The target is neutral protease 2 homolog MGYG_00813 from the fungus Arthroderma gypseum, possibly a single domain of it. Its binding site combines helices and loops, offering a nanobody charged side chains, small hydrophobic patches and exposed backbone.

Target sequence: TSIDMQSCSNRQELQALTAALRASAQLSSMAAQAVQQNQEKYMEYFKDPQYAQTVQSRFQSVAQESSSTSGGGTTYHCTDLMNGCEQGVLAYTLPSQNEVFNCPIYYSDLPPLSNECHAQDQATTTLHELTHNPAVQEPFCEDNGYGYERATALSAEKAVQNADSYALFANGKFLPMSSMLVTQD

Starting nanobody: AVQLQASGGGFVQPGGSLRLSCAASGFTSGILIMGWFRQAPGKEREFVSYIFWRGGSTYYEDSVKGRFTISRDNSKNTVYLQMNSLRAEDTATYYCAADSYFSPDAEDYDYWGQGTQVTVSS

The predicted pose of the binder on its target:
Amino acid sequence: TSIDMQSCSNRQELQALTAALRASAQLSSMAAQAVQQNQEKYMEYFKDPQYAQTVQSRFQSVAQESSSTSGGGTTYHCTDLMNGCEQGVLAYTLPSQNEVFNCPIYYSDLPPLSNECHAQDQATTTLHELTHNPAVQEPFCEDNGYGYERATALSAEKAVQNADSYALFANGKFLPMSSMLVTQD
Amino acid sequence: AVQLQASGGGFVQPGGSLRLSCAASGFTSGILIMGWFRQAPGKEREFVSYIFWRGGSTYYEDSVKGRFTISRDNSKNTVYLQMNSLRAEDTATYYCAADSYFSPDAEDYDYWGQGTQVTVSS
Repeated sequence: TSIDMQSCSNRQELQALTAALRASAQLSSMAAQAVQQNQEKYMEYFKDPQYAQTVQSRFQSVAQESSSTSGGGTTYHCTDLMNGCEQGVLAYTLPSQNEVFNCPIYYSDLPPLSNECHAQDQATTTLHELTHNPAVQEPFCEDNGYGYERATALSAEKAVQNADSYALFANGKFLPMSSMLVTQD
Repeated sequence: AVQLQASGGGFVQPGGSLRLSCAASGFTSGILIMGWFRQAPGKEREFVSYIFWRGGSTYYEDSVKGRFTISRDNSKNTVYLQMNSLRAEDTATYYCAADSYFSPDAEDYDYWGQGTQVTVSS
């Protein structure tokens, strides 16, 4: 992704986003391997082996996009430039423009990375938003269900196109990344 | 596992005030959000308010805005609901809940406390 340095003039926000992108890249890379290596978890989230290659490819594309702060096909903004931050919104994406925006509560209320299953953090929220971008992989993901219970209740066809299914599958228990576990708290 | 203990309910006249408390114990490091729900007899459980544990961001259901205030004391692992200007329609069992995941639709939390009764009557 390309970080928009104008919207990222706050050092703490820039550092949080940079760390989240790095963690997202590692989570996605490990998740791409897990599609083949942990078939029980794959079936729990995505239901049908016919989509395994599509799911693996999406994780690989997210990993590639998230591995750079000055390249790729997406633009990542630290702040709400398009007035998409309603109360309760952590981040949002404009798929037609391949642009992602973080909201104030992304920084104030999410931990950088959680070690708990089904938990929410900055890294997996950034992973989630990147799946909404056609530049990452077409067709881009939608929001068919949030959270573990709704995401795992989806049909295979809905799950393969569900942003949160990718974020939850790639949960931080794949990571022994001490440098990305450092918080600003 | 997280255990939640709600307290502070009681009987109050219309226009009065009560303060509910919800103490969290057990494995609390995974808590992202805590909230209050209420259920009147014969009705479905409804959302009242939530607060994020780390940054303290809050949200209120429209019918309680300006009357109810949610707050937290992280040193005591406790969330409070200050209820002012109480009305008969606020009569319900109030439940506190906690989750490691936030959904915009805010329907179900993973951990629930036992309810505390609030009765507003003349």

Residues are numbered sequentially along each chain, without an antibody scheme. Initially, the binder's CDR2 loop gathers around target D109, while CDR3 reaches target Q120, D164 and R150. All structures here, and all effects on binding, are computed rather than measured. Each round alters the parent, the best design so far.

What does G56Y+F102Y do by placing a tyrosine in each of these loops?

Prediction: The design ranks about the same, and the parent stays. Binder residues 56 and 102 keep their backbone hydrogen bonds to target D109 and Q120, respectively, and the ring at 102 still rests on target G88. Backbone bonds can survive a new side chain if there is room for it.

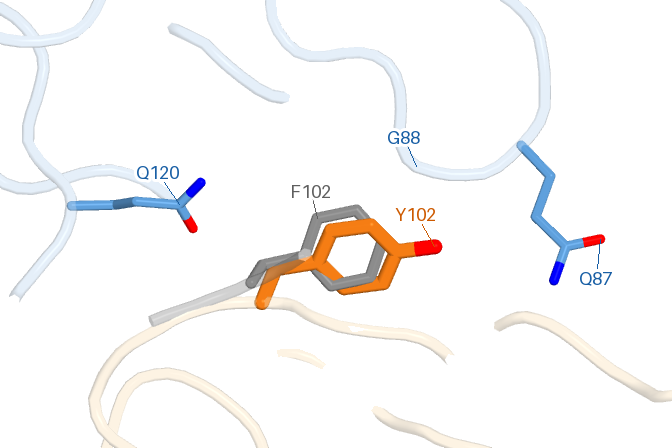
F102Y near target Q87, G88 and Q120, with the old side chain gray, the new one orange and target residues blue. Only one of the repeated predictions is pictured each time, with dashes for its possible hydrogen bonds; the description keeps to bonds found in a majority of the models.

How does P104M+D105T fare in CDR3?

Prediction: Modelled binding is essentially unchanged, so neither substitution is kept. Methionine meets target Q87 whereas proline met target Y146, and neutral threonine gives up the salt bridge to target R150. Gains and losses may cancel.

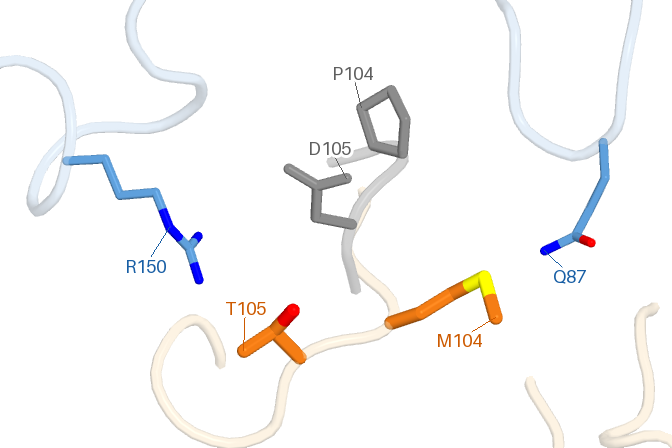
P104M+D105T with target Q87 and R150, the old binder laid onto the new pose.

What follows from S100I+E107D, also in CDR3?

Prediction: The pair ranks slightly worse and is dropped. Serine's backbone bonded to that of target Q120, but isoleucine only grazes this loop, perhaps because its branch near the backbone fits awkwardly. Either acid at binder 107 scarcely reaches target R150.

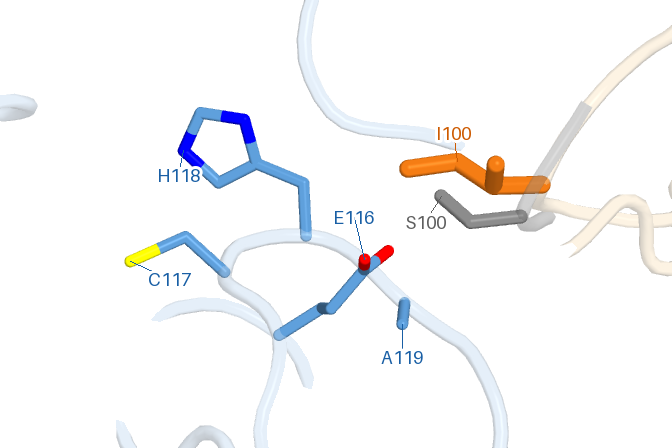
S100I beside target E116, C117, H118 and A119.

And if the round makes S100K+F102V?

Prediction: This is expected to strengthen binding, and it becomes the parent. The long lysine lies against target A119 and hydrogen-bonds to the backbone of target C117, in place of serine's bond to target Q120. Valine loses the ring's contact with target G88 but preserves its own backbone bond to target Q120. Lysine's reach may help, though the round cannot separate the substitutions.

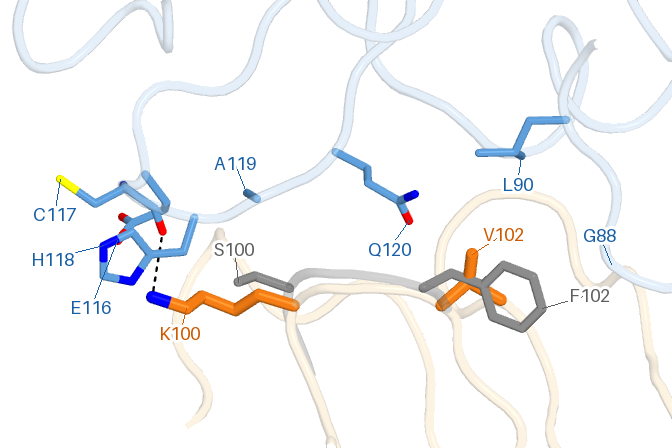
S100K+F102V with target G88, L90 and E116 through Q120.

What happens with R54L+D108E, spanning CDR2 and CDR3?

Prediction: The design ranks better, and both substitutions carry forward. At binder 108, a salt bridge to target R150 gives way to hydrogen bonds with the backbone of target Y148, E149 and R150. Glutamate's extra carbon plausibly brings its carboxylate to amide groups in this helix. Leucine keeps arginine's contact with target D109 while shedding target L110 and P111; its share of the gain is unknown.

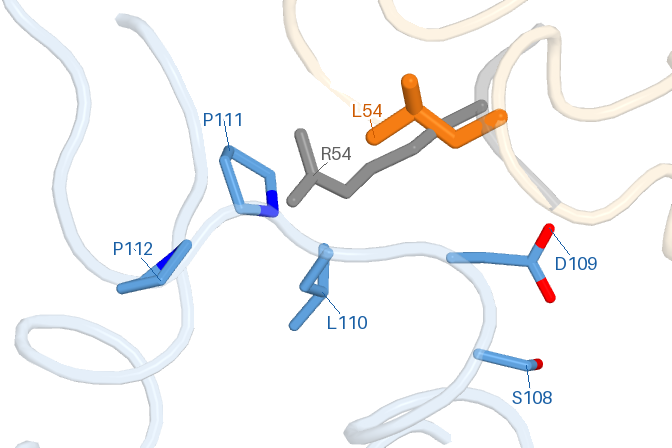
R54L alongside target S108 through P112.

What does E108F make of that same spot?

Prediction: It weakens modelled binding, so glutamate stays. Phenylalanine lies against target Y146, G147 and R150, but its ring cannot reproduce the hydrogen bonds to the helix backbone. This lone substitution suggests that accepting those bonds matters more here than covering surface.

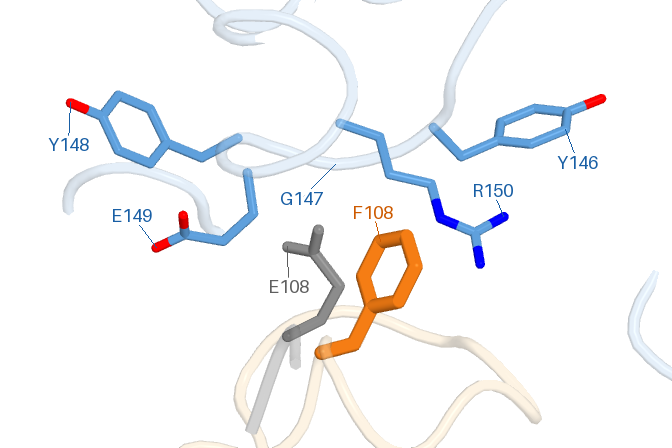
E108F with target Y146 through R150.

Where does Y59Q+K100I leave the design?

Prediction: It ranks far worse and is discarded. In the parent, binder Y59 touches target Q87, and binder K100 bonds to the backbone of target C117 and Q120. The variant cannot be placed reliably, so its contacts are unknown. Isoleucine at 100 is again suspect, but losing the tyrosine could also matter.

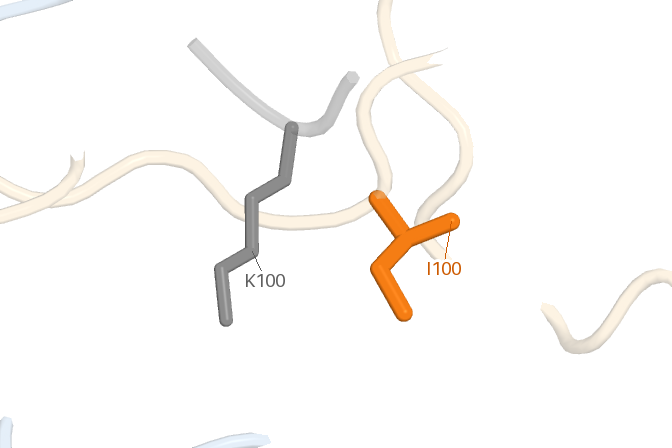
K100I, with the old binder superimposed on the new pose.

How does the interface respond to L54N+Y101R?

Prediction: The ranking hardly moves, and the parent stands. Like tyrosine, arginine contacts target Q120, Y146 and L168, and it replaces the hydrogen bond to target D164 with a salt bridge. A long side chain with a polar tip seems able to fill a similar role. Asparagine, meanwhile, retains little of leucine's contact with target D109.

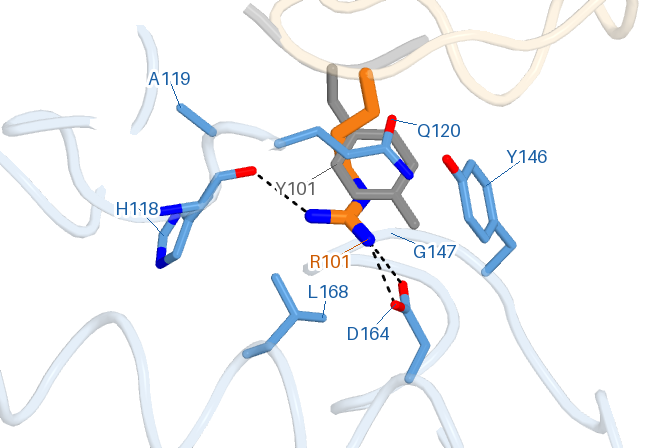
Y101R among target H118, Q120, Y146, D164 and L168.

What comes of K100P+V102F in CDR3?

Prediction: Binding is expected to weaken greatly, and the pair is dropped. No dependable bound arrangement emerges. Both parent residues bond to target Q120 through their backbone, and proline, which lacks an amide hydrogen and restricts the chain, could disrupt that geometry. Phenylalanine was tolerated in the starting design, making proline the likelier cause.

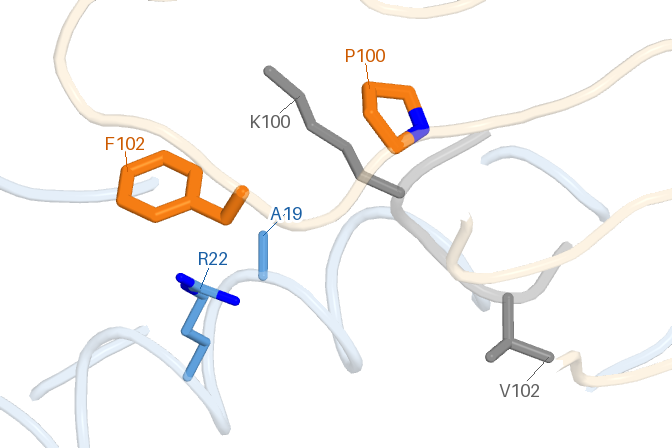
K100P+V102F with target A19 and R22, the old binder overlaid on the new pose.

What about introducing serines through G55S+E107S?

Prediction: This ranks worse, leaving the parent in place. Binder S55 adds a hydrogen bond to target D109, but neighbouring binder G56 and S57 lose bonds to it. In CDR3, S107 forfeits the salt bridge that the parent's glutamate now makes with target R150. Either a disturbed CDR2 turn or the missing charge could be responsible.

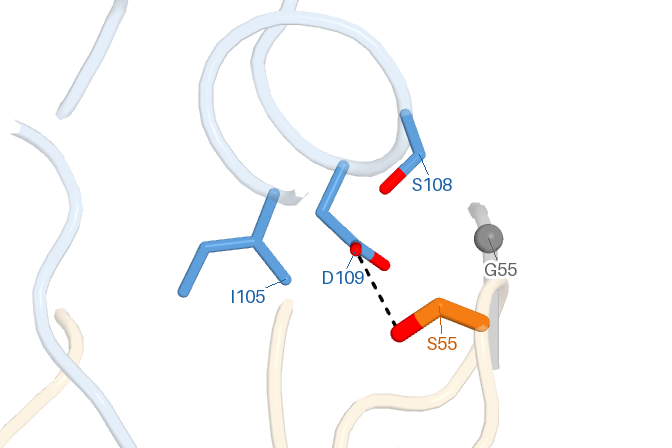
G55S near target I105, S108 and D109.

Does P104K alone change anything?

Prediction: It ranks slightly better and joins the parent. Neither proline nor lysine at this CDR3 position touches the target consistently. Elsewhere, a backbone bond to target Q87 passes from binder Y60 to T58, but the contacts do not clearly explain the small gain.

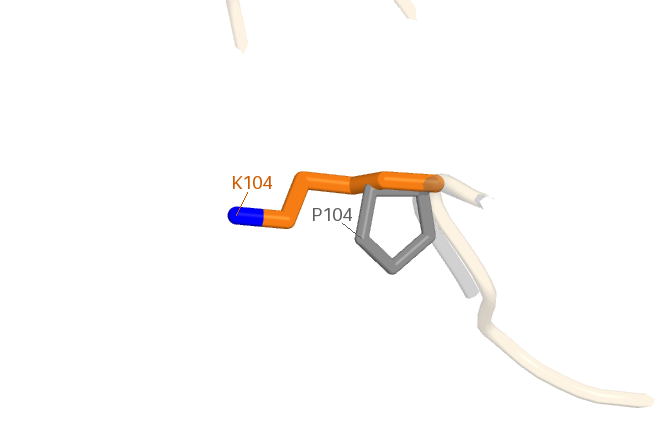
P104K in the binder.

How does CDR2 take G56H+T58F?

Prediction: Computed binding weakens sharply, and neither substitution survives. The backbone bonds from binder 56 to target D109 and from binder 58 to target Q87 disappear, as does that from binder S57 to target D109. The loop may be displaced. Since tyrosine was tolerated at 56, a simple need for glycine there does not explain it.

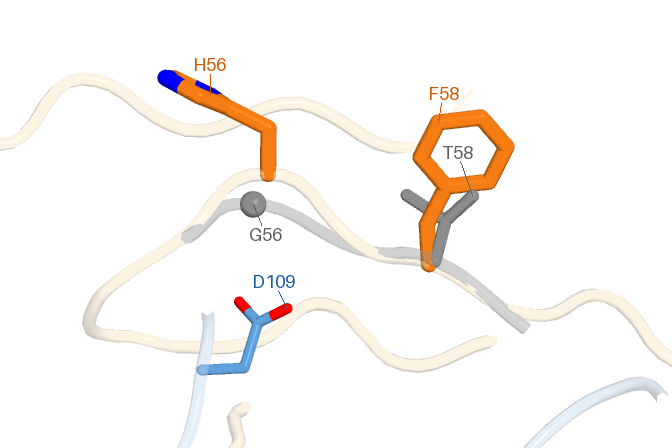
G56H+T58F beside target D109.

What do the aromatic rings of S57Y+K100Y bring?

Prediction: The design ranks level with the parent, which is retained. Binder Y57 trades bonds to target D109 for contacts with target Q87, G88 and I105. Binder Y100 loses lysine's bond to target C117 and its current salt bridge to target E116, yet keeps the packing and the backbone bond to target Q120. Positive charge at 100 may be dispensable, unless Y57 compensates.

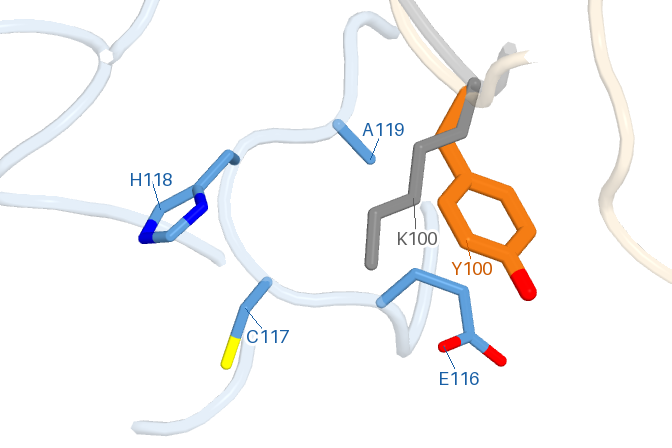
K100Y with target E116 through A119.

What is the effect of removing a CDR3 charge with D99N?

Prediction: Expected binding holds steady, and aspartate stays. Neither it nor the similarly sized asparagine makes lasting contact with the target, which probably explains the indifference.

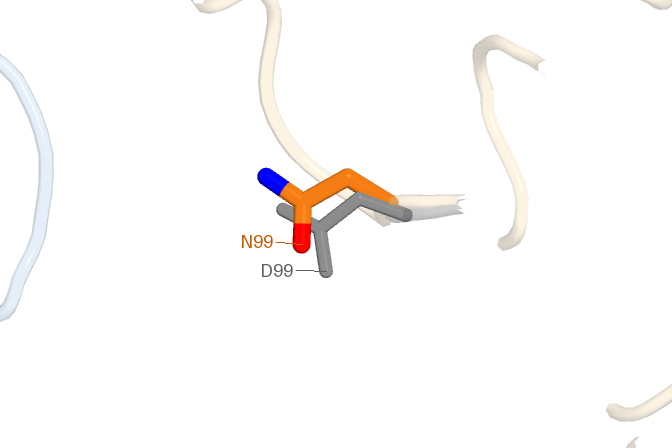
D99N in the binder.

The best design carries R54L+S100K+F102V+P104K+D108E. It ranks far better than the start, and its interface is predicted with moderate confidence.

Final nanobody: AVQLQASGGGFVQPGGSLRLSCAASGFTSGILIMGWFRQAPGKEREFVSYIFWLGGSTYYEDSVKGRFTISRDNSKNTVYLQMNSLRAEDTATYYCAADKYVSKDAEEYDYWGQGTQVTVSS

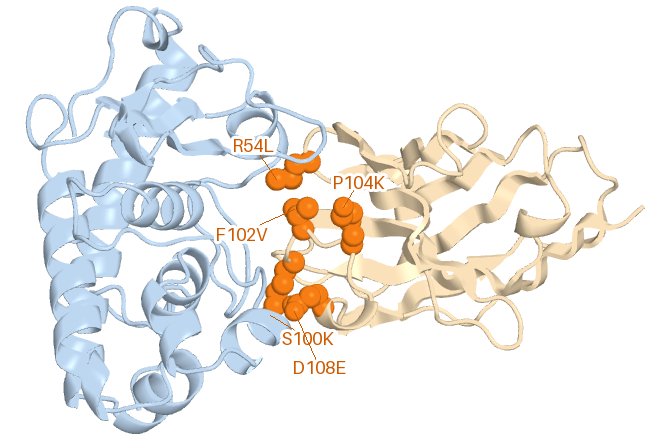
The final complex, with the target pale blue, the binder pale orange and side chains that differ from the start as orange spheres.

What, then, does this target want? In CDR2, the predictions favor a compact G55, G56 and S57 turn that hydrogen-bonds to target D109, flanked by hydrophobic binder F52 and L54, with binder T58 and Y59 meeting target Q87.

In CDR3, they favor lysine at 100 and valine at 102, with backbones free to bond to target Q120. Between them belongs a large, polar-tipped side chain that covers target Y146 and L168 and reaches target D164. Acids at binder 105 and 107 pair with target R150, while glutamate at binder 108 engages the backbone of target Y148 through R150.

The predictions argue against phenylalanine at binder 108. With less certainty about the individual cause, they also disfavor the pairs that put isoleucine or proline at binder 100 or break up CDR2's hydrogen bonds without replacing them with comparable contacts.